# A nanobody interface on an archaeal MarR-type protein

## The starting design and how it sits

The target is an HTH marR-type domain-containing protein from Thermofilum sp. NZ13, and the binder is a nanobody. All structures and changes in binding described here are computed, and none has been measured.

Target sequence: MASVSGEGEGGGAEELWFMERRHILVLLYLYREGMAIKSELRSLLKGDSIYVERVIMDLEERGLVREKQAGRRTRIFTLTDKGREVAELLDKLARKMAGEASQ

Starting nanobody: QVQLVESGGGSVQAGGSLRLSCAASGNTDSIYTYGWFRQAPGKEREGVAALKTVNGRTYYADSVKGRFTVSLDNAKNTVYLQMNSLKPEDTALYYCAAATPFIFGNPLLPSVYDYWGQGTQVTVSA

The two are predicted to dock like this:
């Protein structure tokens, strides 16, 4: 019998498999700083524009980040409500992994 | 792989001003945060000011807000601490520090910095 259990067993975990270091960094940055323009994200990721756009697209497609045009050439990125909730959980996880006391 | 050299310390009367400089060399493109710290004799090293390189945002200890300003000249890889309205309690050895990981916690905590200078003395007389 072909097993179909693998496709139905995720419980949501596979929703996380896109997430790499750069996605986490952007989510936490926006959580702490509130917003970013494209050049800030490029500086944050230390990468070229193609990689930055890929990371942003991955987050937008999952409803975690949204973009707003401010002026002629300024793109502003913020967390959605869902993105803020995800980033808060990531922040708590990061603090536990680091062993930091709450202060 | 980052070296930090402070300069600009000295003696000044209360109410005076000094500008400290910290020249960074080596792999400076990897630096996400610069910090200024100070340590008076018999005291713990404490954070004074910090600057994140990504967005230029600055952070200050409550004791120096409004009096001290941190800034960065990217072309020279030099971070400055402008200290105005100096008080005798500002007397300390001042250290420049740099962090290569992005700091998501308090950037005024010394434990999050990877690289440190040797320090420059600031003495404020009454």
């Amino acid at each position: 019998m072909a097993s179909v259990s693998g496709e139905g067993e995720g419980g949501g975990a596979e929703e996380l498999w896109f997430m790499e270091r750069r996605h986490i960094l952007v989510l936490l940055y926006l959580y702490r700083e509130g917003m970013a323009i494209k050049s800030e994200l490029r500086s944050l990721l230390k990468g070229d524009s193609i990689y930055v756009e890929r990371v942003i697209m991955d987050l937008e497609e999952r409803g975690l980040v949204r973009e707003k045009q401010a002026g002629r050439r300024t793109r502003i990125f913020t967390l959605t409500d869902k993105g803020r909730e995800v980033a808060e959980l990531l922040d708590k996880l990061a603090r536990k992994m680091a062993g930091e006391a709450s202060q | 792989q980052v070296q930090l050299v402070e300069s600009g310390g000295g003696s000044v009367q209360a109410g005076g001003s000094l500008r400290l400089s910290c020249a960074a060399s080596g792999n400076t493109d990897s630096i996400y945060t610069y910090g200024w710290f100070r340590q008076a004799p018999g005291k713990e090293r404490e954070g004074v000011a910090a600057l994140k390189t990504v967005n230029g945002r600055t952070y200050y200890a409550d004791s120096v807000k409004g009096r001290f300003t941190v800034s960065l000249d990217n072309a020279k890889n030099t971070v400055y601490l402008q200290m105005n309205s100096l008080k005798p309690e500002d007397t300390a050895l001042y250290y420049c520090a740099a962090a290569t990981p992005f700091i998501f916690g308090n950037p005024l905590l010394p434990s999050v910095y990877d690289y440190w200078g040797q320090g420059t003395q600031v003495t404020v007389s009454a």

Numbering runs sequentially along each chain and follows no antibody scheme.

The nanobody meets a mostly helical surface with all three CDR loops. In CDR1, Asp29 makes a backbone hydrogen bond to target Lys46, and Tyr32 lies against target Leu44 and Lys46. In CDR2, Val54 rests among target Tyr29, Glu40, Ser43 and Leu44, while Asn55 and Arg57 engage target Glu33. In CDR3, Phe102 covers target Leu25, Tyr29 and Leu44, and Phe104 covers target Leu25, Leu28 and Arg32.

Each variant is made from the running best and compared with it. All substitutions are in the binder.

## CDR2 and CDR3 on the helical face

The first variant changes Val54 to Tyr and Phe104 to Ile, altering the contacts around target Leu44 and Leu28, respectively. It is predicted to bind worse, so the starting design stays. No reliable binding geometry emerges. Tyrosine may crowd the space valine occupies, but its effect cannot be separated from that of the isoleucine.

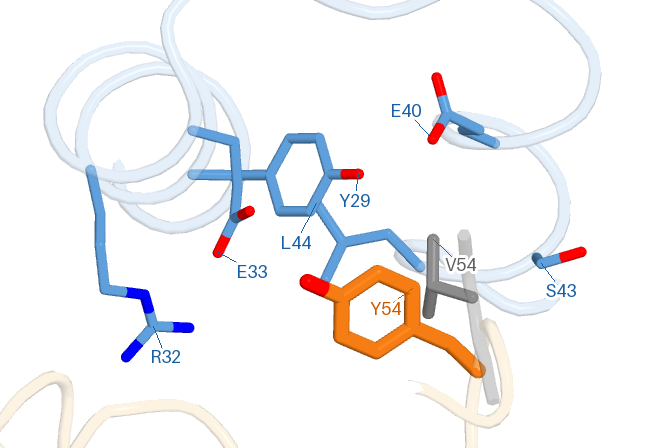
Val54 to Tyr beside target Tyr29, Glu40, Ser43 and Leu44, with the old side chain gray, the new one orange and target residues blue. Here and below, any dashes link polar atoms that lie close in one sampled model; the text follows the consensus of the predictions, so the two can differ.

Arg57 to Tyr replaces the side chain that forms a salt bridge with target Glu33. The substitution is predicted to be damaging and is dropped. The variant's placement is uncertain, but a neutral tyrosine cannot pair charges with glutamate, which plausibly explains the loss.

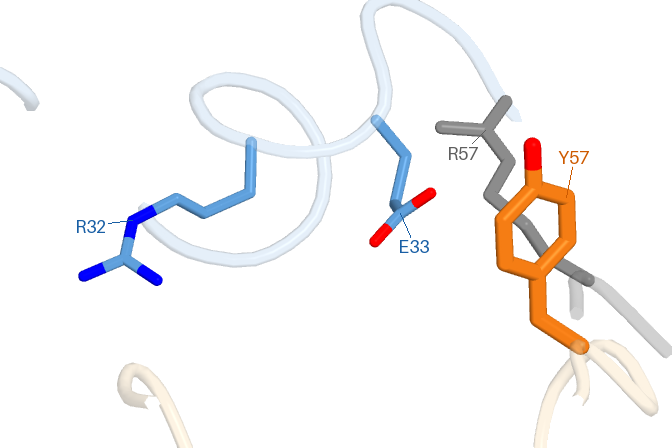
Arg57 to Tyr, with target Arg32 and Glu33.

Next comes Phe104 to Ile alone. The phenylalanine touches target Leu25, Leu28 and Arg32, and its backbone hydrogen bonds to that arginine. Predicted binding is worse, and phenylalanine is retained. The new contacts are unresolved, though a shorter side chain that branches near the backbone may fit this surface poorly.

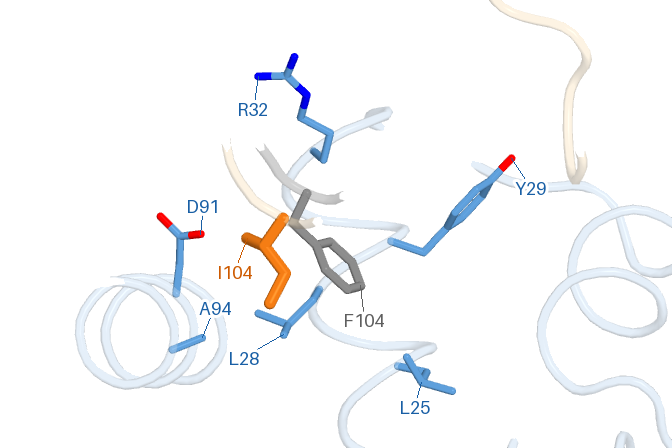
Phe104 to Ile among target Leu25, Leu28, Arg32 and Asp91.

## CDR1 at target Lys46, and the neighboring loops

Asp29 to Tyr alters a residue that holds target Lys46 only through its backbone. This is predicted to be advantageous, and the variant becomes the running best. Binder Tyr29 keeps the hydrogen bond and also lies against the lysine. Aromatic rings suit the hydrocarbon stem of lysine, so that contact may account for the gain in this particular design.

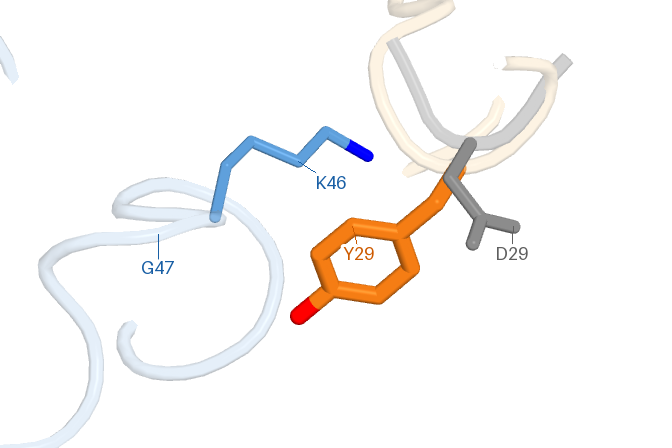
Asp29 to Tyr, with target Lys46 and Gly47.

The following variant returns binder Tyr29 to Asp, beside target Lys46, and changes Val54 to Ile, among target Tyr29, Glu40, Ser43 and Leu44. The pair is predicted to be harmful and is not kept. Its contacts cannot be assigned with confidence. Undoing the previous gain could be enough, so the effect of isoleucine remains open.

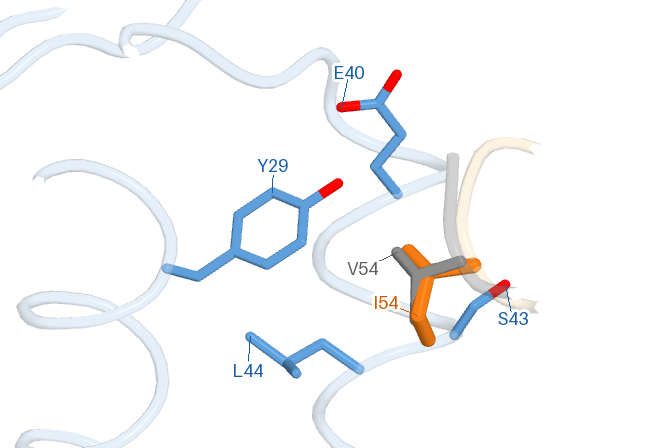
Val54 to Ile, with target Tyr29, Glu40, Ser43 and Leu44.

Tyr32 to Lys comes with Asn55 to Tyr. Besides its packing, Tyr32 hydrogen bonds to the backbone of target Leu44, while Asn55 hydrogen bonds to target Tyr29 and Glu33. This variant is predicted to bind far worse and is discarded. It yields no dependable structure. Disturbing hydrogen bonds in two loops is a likely cause, with each substitution's share unknown.

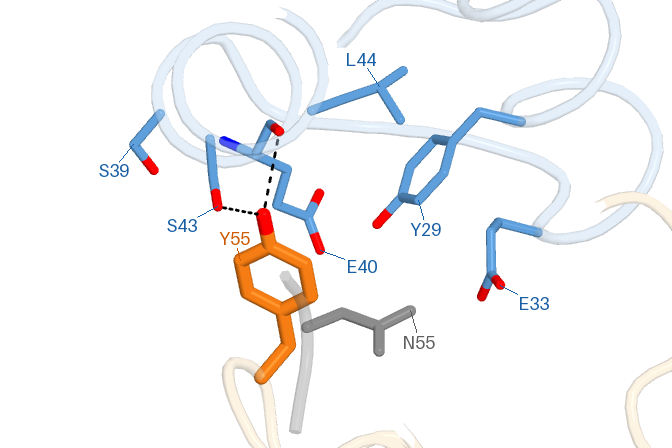
Asn55 to Tyr near target Tyr29, Glu33 and Glu40.

Changing binder Tyr29 to Phe and Tyr32 to Phe removes the hydroxyls from both rings that touch target Lys46. The change is predicted to be very damaging, and both tyrosines stay. The bound arrangement is unclear, but Phe32 could not donate the hydrogen bond to target Leu44, which may be part of the reason.

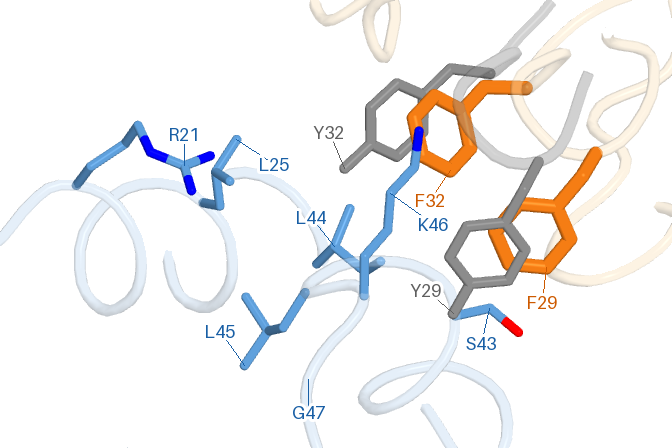
Tyr32 to Phe and Tyr29 to Phe, with target Ser43, Leu44, Leu45 and Lys46.

Ile31 to Val shortens a residue that only grazes target Lys46, while Phe104 to Leu replaces the ring on target Leu25 and Leu28. Together they are predicted to be harmful, and neither is carried forward. The modelled complex is too uncertain to interpret. Branched leucine may fit position 104 poorly, as isoleucine seems to, although the valine could also contribute.

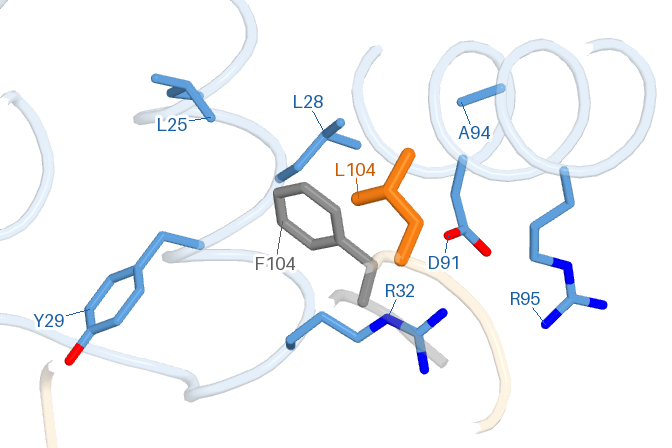
Phe104 to Leu among target Leu25, Leu28, Arg32 and Asp91.

## The loop margins and target Leu44

Pro101 to Thr affects a CDR3 residue with no lasting contact with the target. The variant is predicted to bind better and takes over as the running best. Threonine makes no steady contact either, so contacts do not explain the gain. Releasing proline's backbone constraint may let the adjacent Phe102 settle more comfortably.

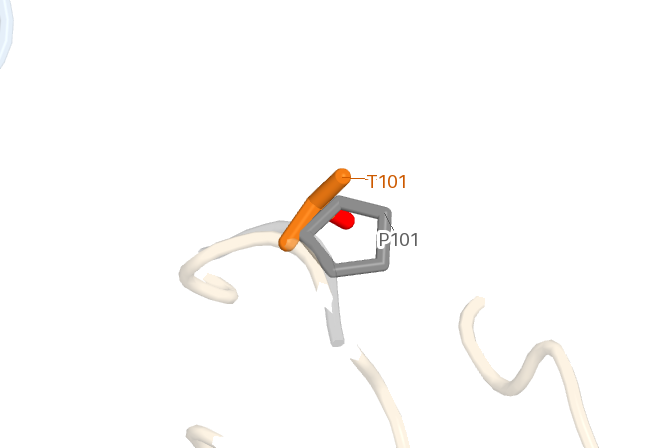
Pro101 to Thr, with no target residue near enough to draw.

Tyr32 to Phe is now made alone, at the residue that bonds to the backbone of target Leu44. It is predicted to be damaging, so tyrosine remains. The new ring still rests on target Leu44 and Lys46, but the hydrogen bond is gone. This is the clearest indication that the hydroxyl itself matters.

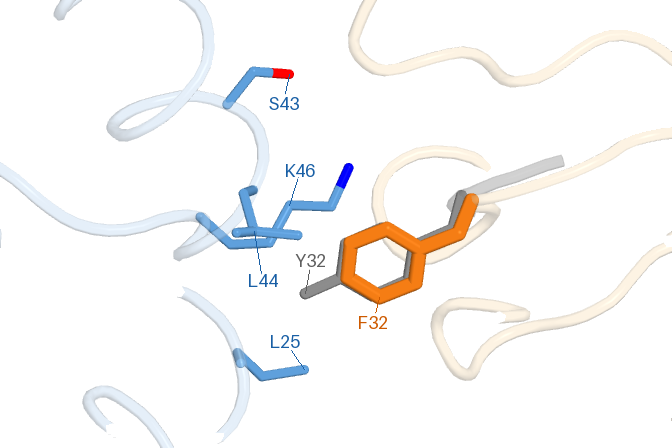
Tyr32 to Phe, with target Leu25, Ser43, Leu44 and Lys46.

Lys52 to Gly and Tyr59 to Phe change two CDR2 residues that just brush target Glu33. The combination is predicted to be helpful, and both enter the running best. Gly52 has no stable target contact, while Phe59 lies against target Arg32. That arginine gains a hydrogen bond with the backbone of binder Ile103, loses its packing with Phe104 and sits near the like charge of binder Arg57. The rearrangement may be favorable on balance, but neither substitution can be credited alone.

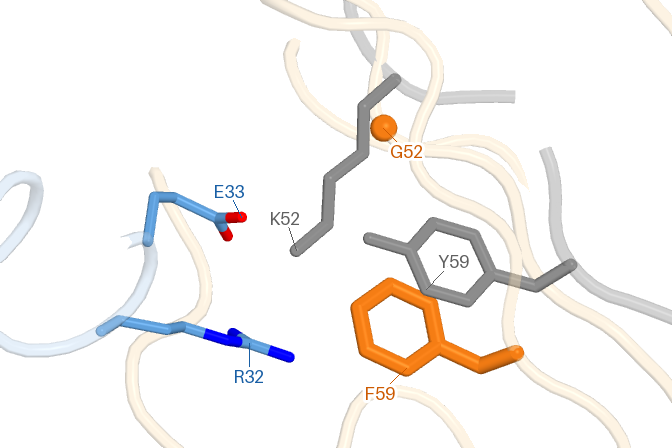
Tyr59 to Phe and Lys52 to Gly, with target Arg32 and Glu33.

Another variant pairs Tyr32 to Lys, at the contact with target Leu44 and Lys46, with Leu109 to Ile, which has no regular partner on the target. Binding is predicted to be far worse, and the running best stands. No trustworthy placement is found. Lys32 is the likelier cause, since a flexible cation replaces the ring and its hydroxyl beside a positive target residue.

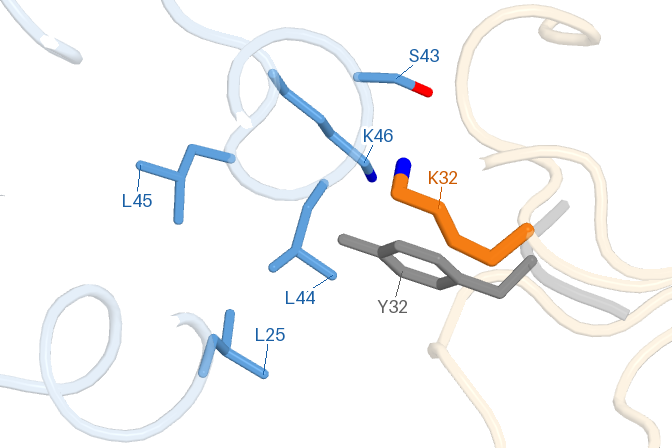
Tyr32 to Lys near target Leu44, Leu45 and Lys46.

## Around target Arg32, and across to CDR1

Phe59 to Gln replaces the ring on target Arg32, and Asn106 to Met alters a residue in glancing contact with target Gln103. The variant is predicted to bind worse and is set aside. Gln59 holds no steady contact, Met106 only skims target Arg95, and binder Phe104 picks up target Ala94. The lost packing on Arg32 may go uncompensated here, or the methionine may be responsible.

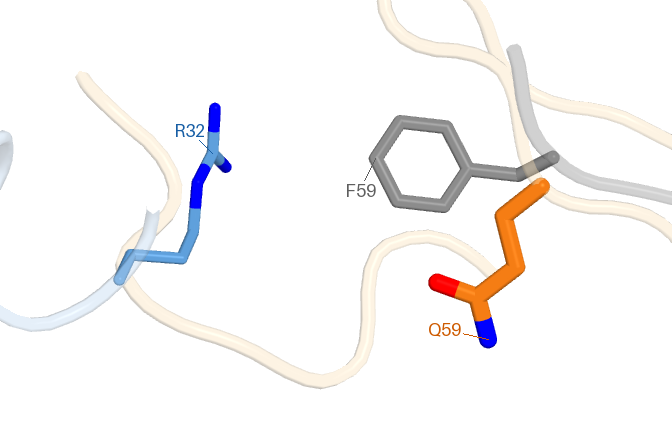
Phe59 to Gln, with target Arg32.

Tyr32 to Leu and Phe102 to Val shrink two aromatic residues that share target Leu44. Tyr32 also touches target Lys46, and Phe102 now touches target Tyr29 and Arg32. These substitutions are predicted to be very harmful and are dropped. The new contacts cannot be established. Smaller side chains probably leave Leu44 less covered, and leucine has no hydroxyl to bond to its backbone.

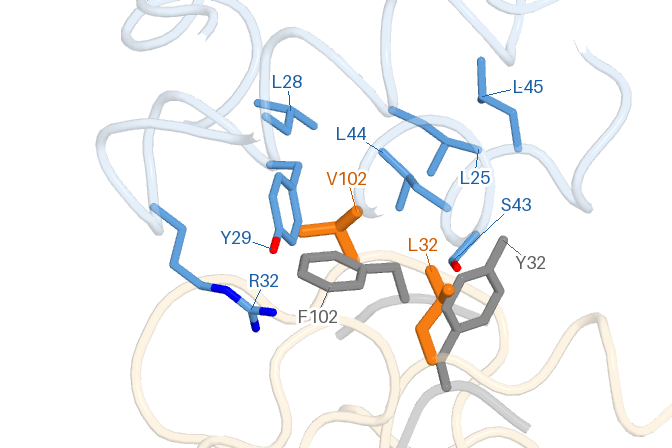
Phe102 to Val and Tyr32 to Leu, with target Leu25, Tyr29, Arg32 and Leu44.

Binder Tyr29 to Asp follows, this time alone. At this stage the tyrosine lies against target Lys46 and hydrogen bonds to its backbone, in addition to the bond made by its own backbone. The reversal is predicted to be tolerated, with binding about the same, and the running best keeps tyrosine. Asp29 retains only the bond from its own backbone. Elsewhere, binder Asn55 gains contact with target Glu40 and Phe59 leaves target Arg32. The earlier benefit of tyrosine therefore seems to depend on the surrounding design.

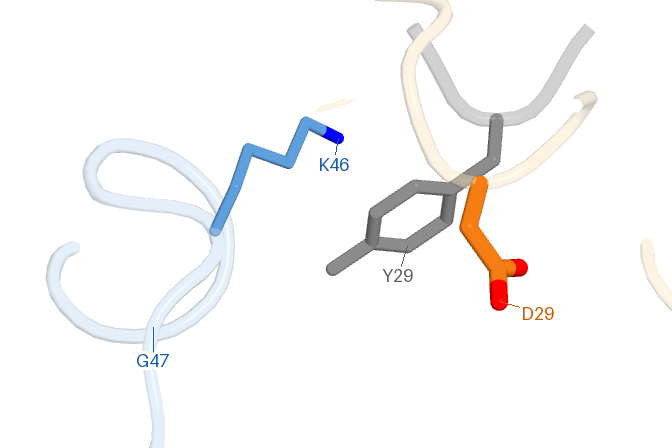
Binder Tyr29 to Asp, with target Lys46 and Gly47.

Phe59 to Glu and Phe104 to Met replace one ring on target Arg32 and another on target Leu25 and Leu28. The pair is predicted to be advantageous and is carried forward. Glu59 makes no consistent contact, whereas Met104 touches target Leu28, Arg32 and Asp91. Binder Phe102 adds target Leu28, and Asn55 adds target Glu40. Unbranched, flexible methionine may follow this surface better than the other residues tried, and glutamate may offset nearby positive charge, but neither effect is isolated.

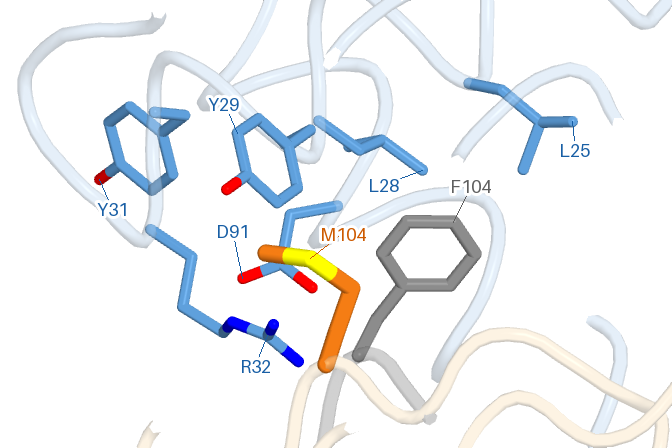
Phe104 to Met among target Leu25, Leu28, Tyr31, Arg32 and Asp91.

Ala99 to Gly is combined with Ile103 to Lys. The alanine has no persistent target contact, and the isoleucine reaches target Arg32 through a backbone hydrogen bond. This variant is predicted to bind better and becomes the running best. Gly99 likewise lacks a steady contact, Lys103 keeps the backbone bond, and Met104 now also touches target Tyr31. Contacts at the substituted positions do not explain the gain, which may come from a shift in CDR3.

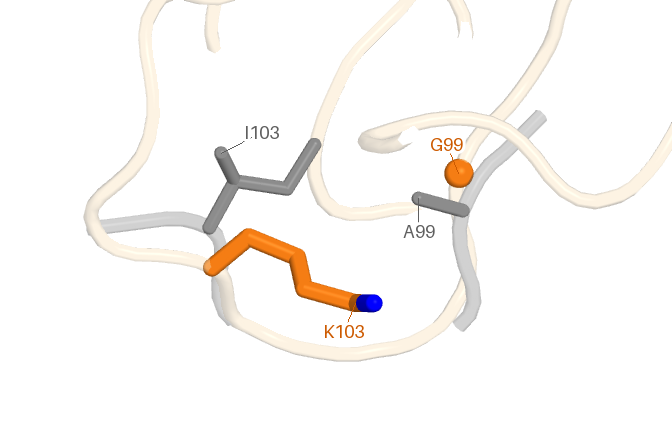
Ile103 to Lys and Ala99 to Gly, with no target residue near enough to draw.

## The whole interface

That last variant is the best overall, and it is predicted to bind far better than the starting design, with a confidently modelled interface. Its net substitutions are Asp29 to Tyr, Lys52 to Gly, Tyr59 to Glu, Ala99 to Gly, Pro101 to Thr, Ile103 to Lys and Phe104 to Met.

Final nanobody: QVQLVESGGGSVQAGGSLRLSCAASGNTYSIYTYGWFRQAPGKEREGVAALGTVNGRTEYADSVKGRFTVSLDNAKNTVYLQMNSLKPEDTALYYCAAGTTFKMGNPLLPSVYDYWGQGTQVTVSA

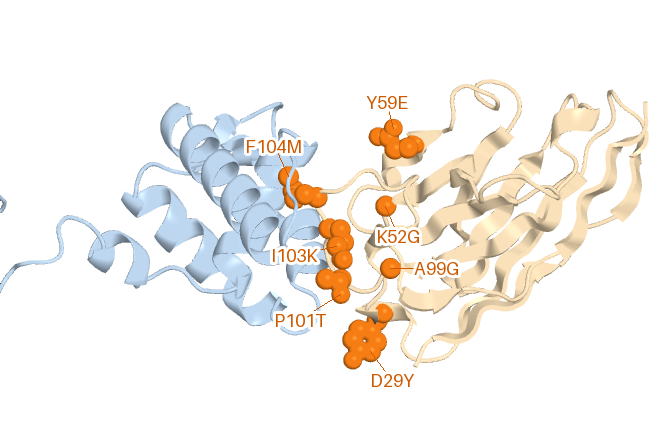
The final complex, with the target pale blue, the binder pale orange and side chains that differ from the start as orange spheres.

## What this target wants from a binder

The predictions favor tyrosine at binder position 32, with its ring on target Leu44 and Lys46 and its hydroxyl bonded to the Leu44 backbone. They also favor Arg57 opposite target Glu33. Compact Val54, hydrogen-bonding Asn55 and aromatic Phe102 carry the contacts around target Tyr29. Every variant that replaces one of these three is predicted to bind worse, though each includes a second substitution.

At binder position 104, the favored design lays methionine across target Leu28, Tyr31, Arg32 and Asp91, a choice tested only together with Glu59. Binder positions 29, 31 and 103 contribute backbone hydrogen bonds, and 29 and 103 accept quite different side chains. Predicted gains also accompany Thr101 and, in paired substitutions, Gly52 and Gly99, so loop residues outside the direct contacts deserve attention.

The predictions argue against replacing binder Tyr32, even with phenylalanine, against giving up the Arg57 salt bridge, and against isoleucine, and possibly leucine, at position 104.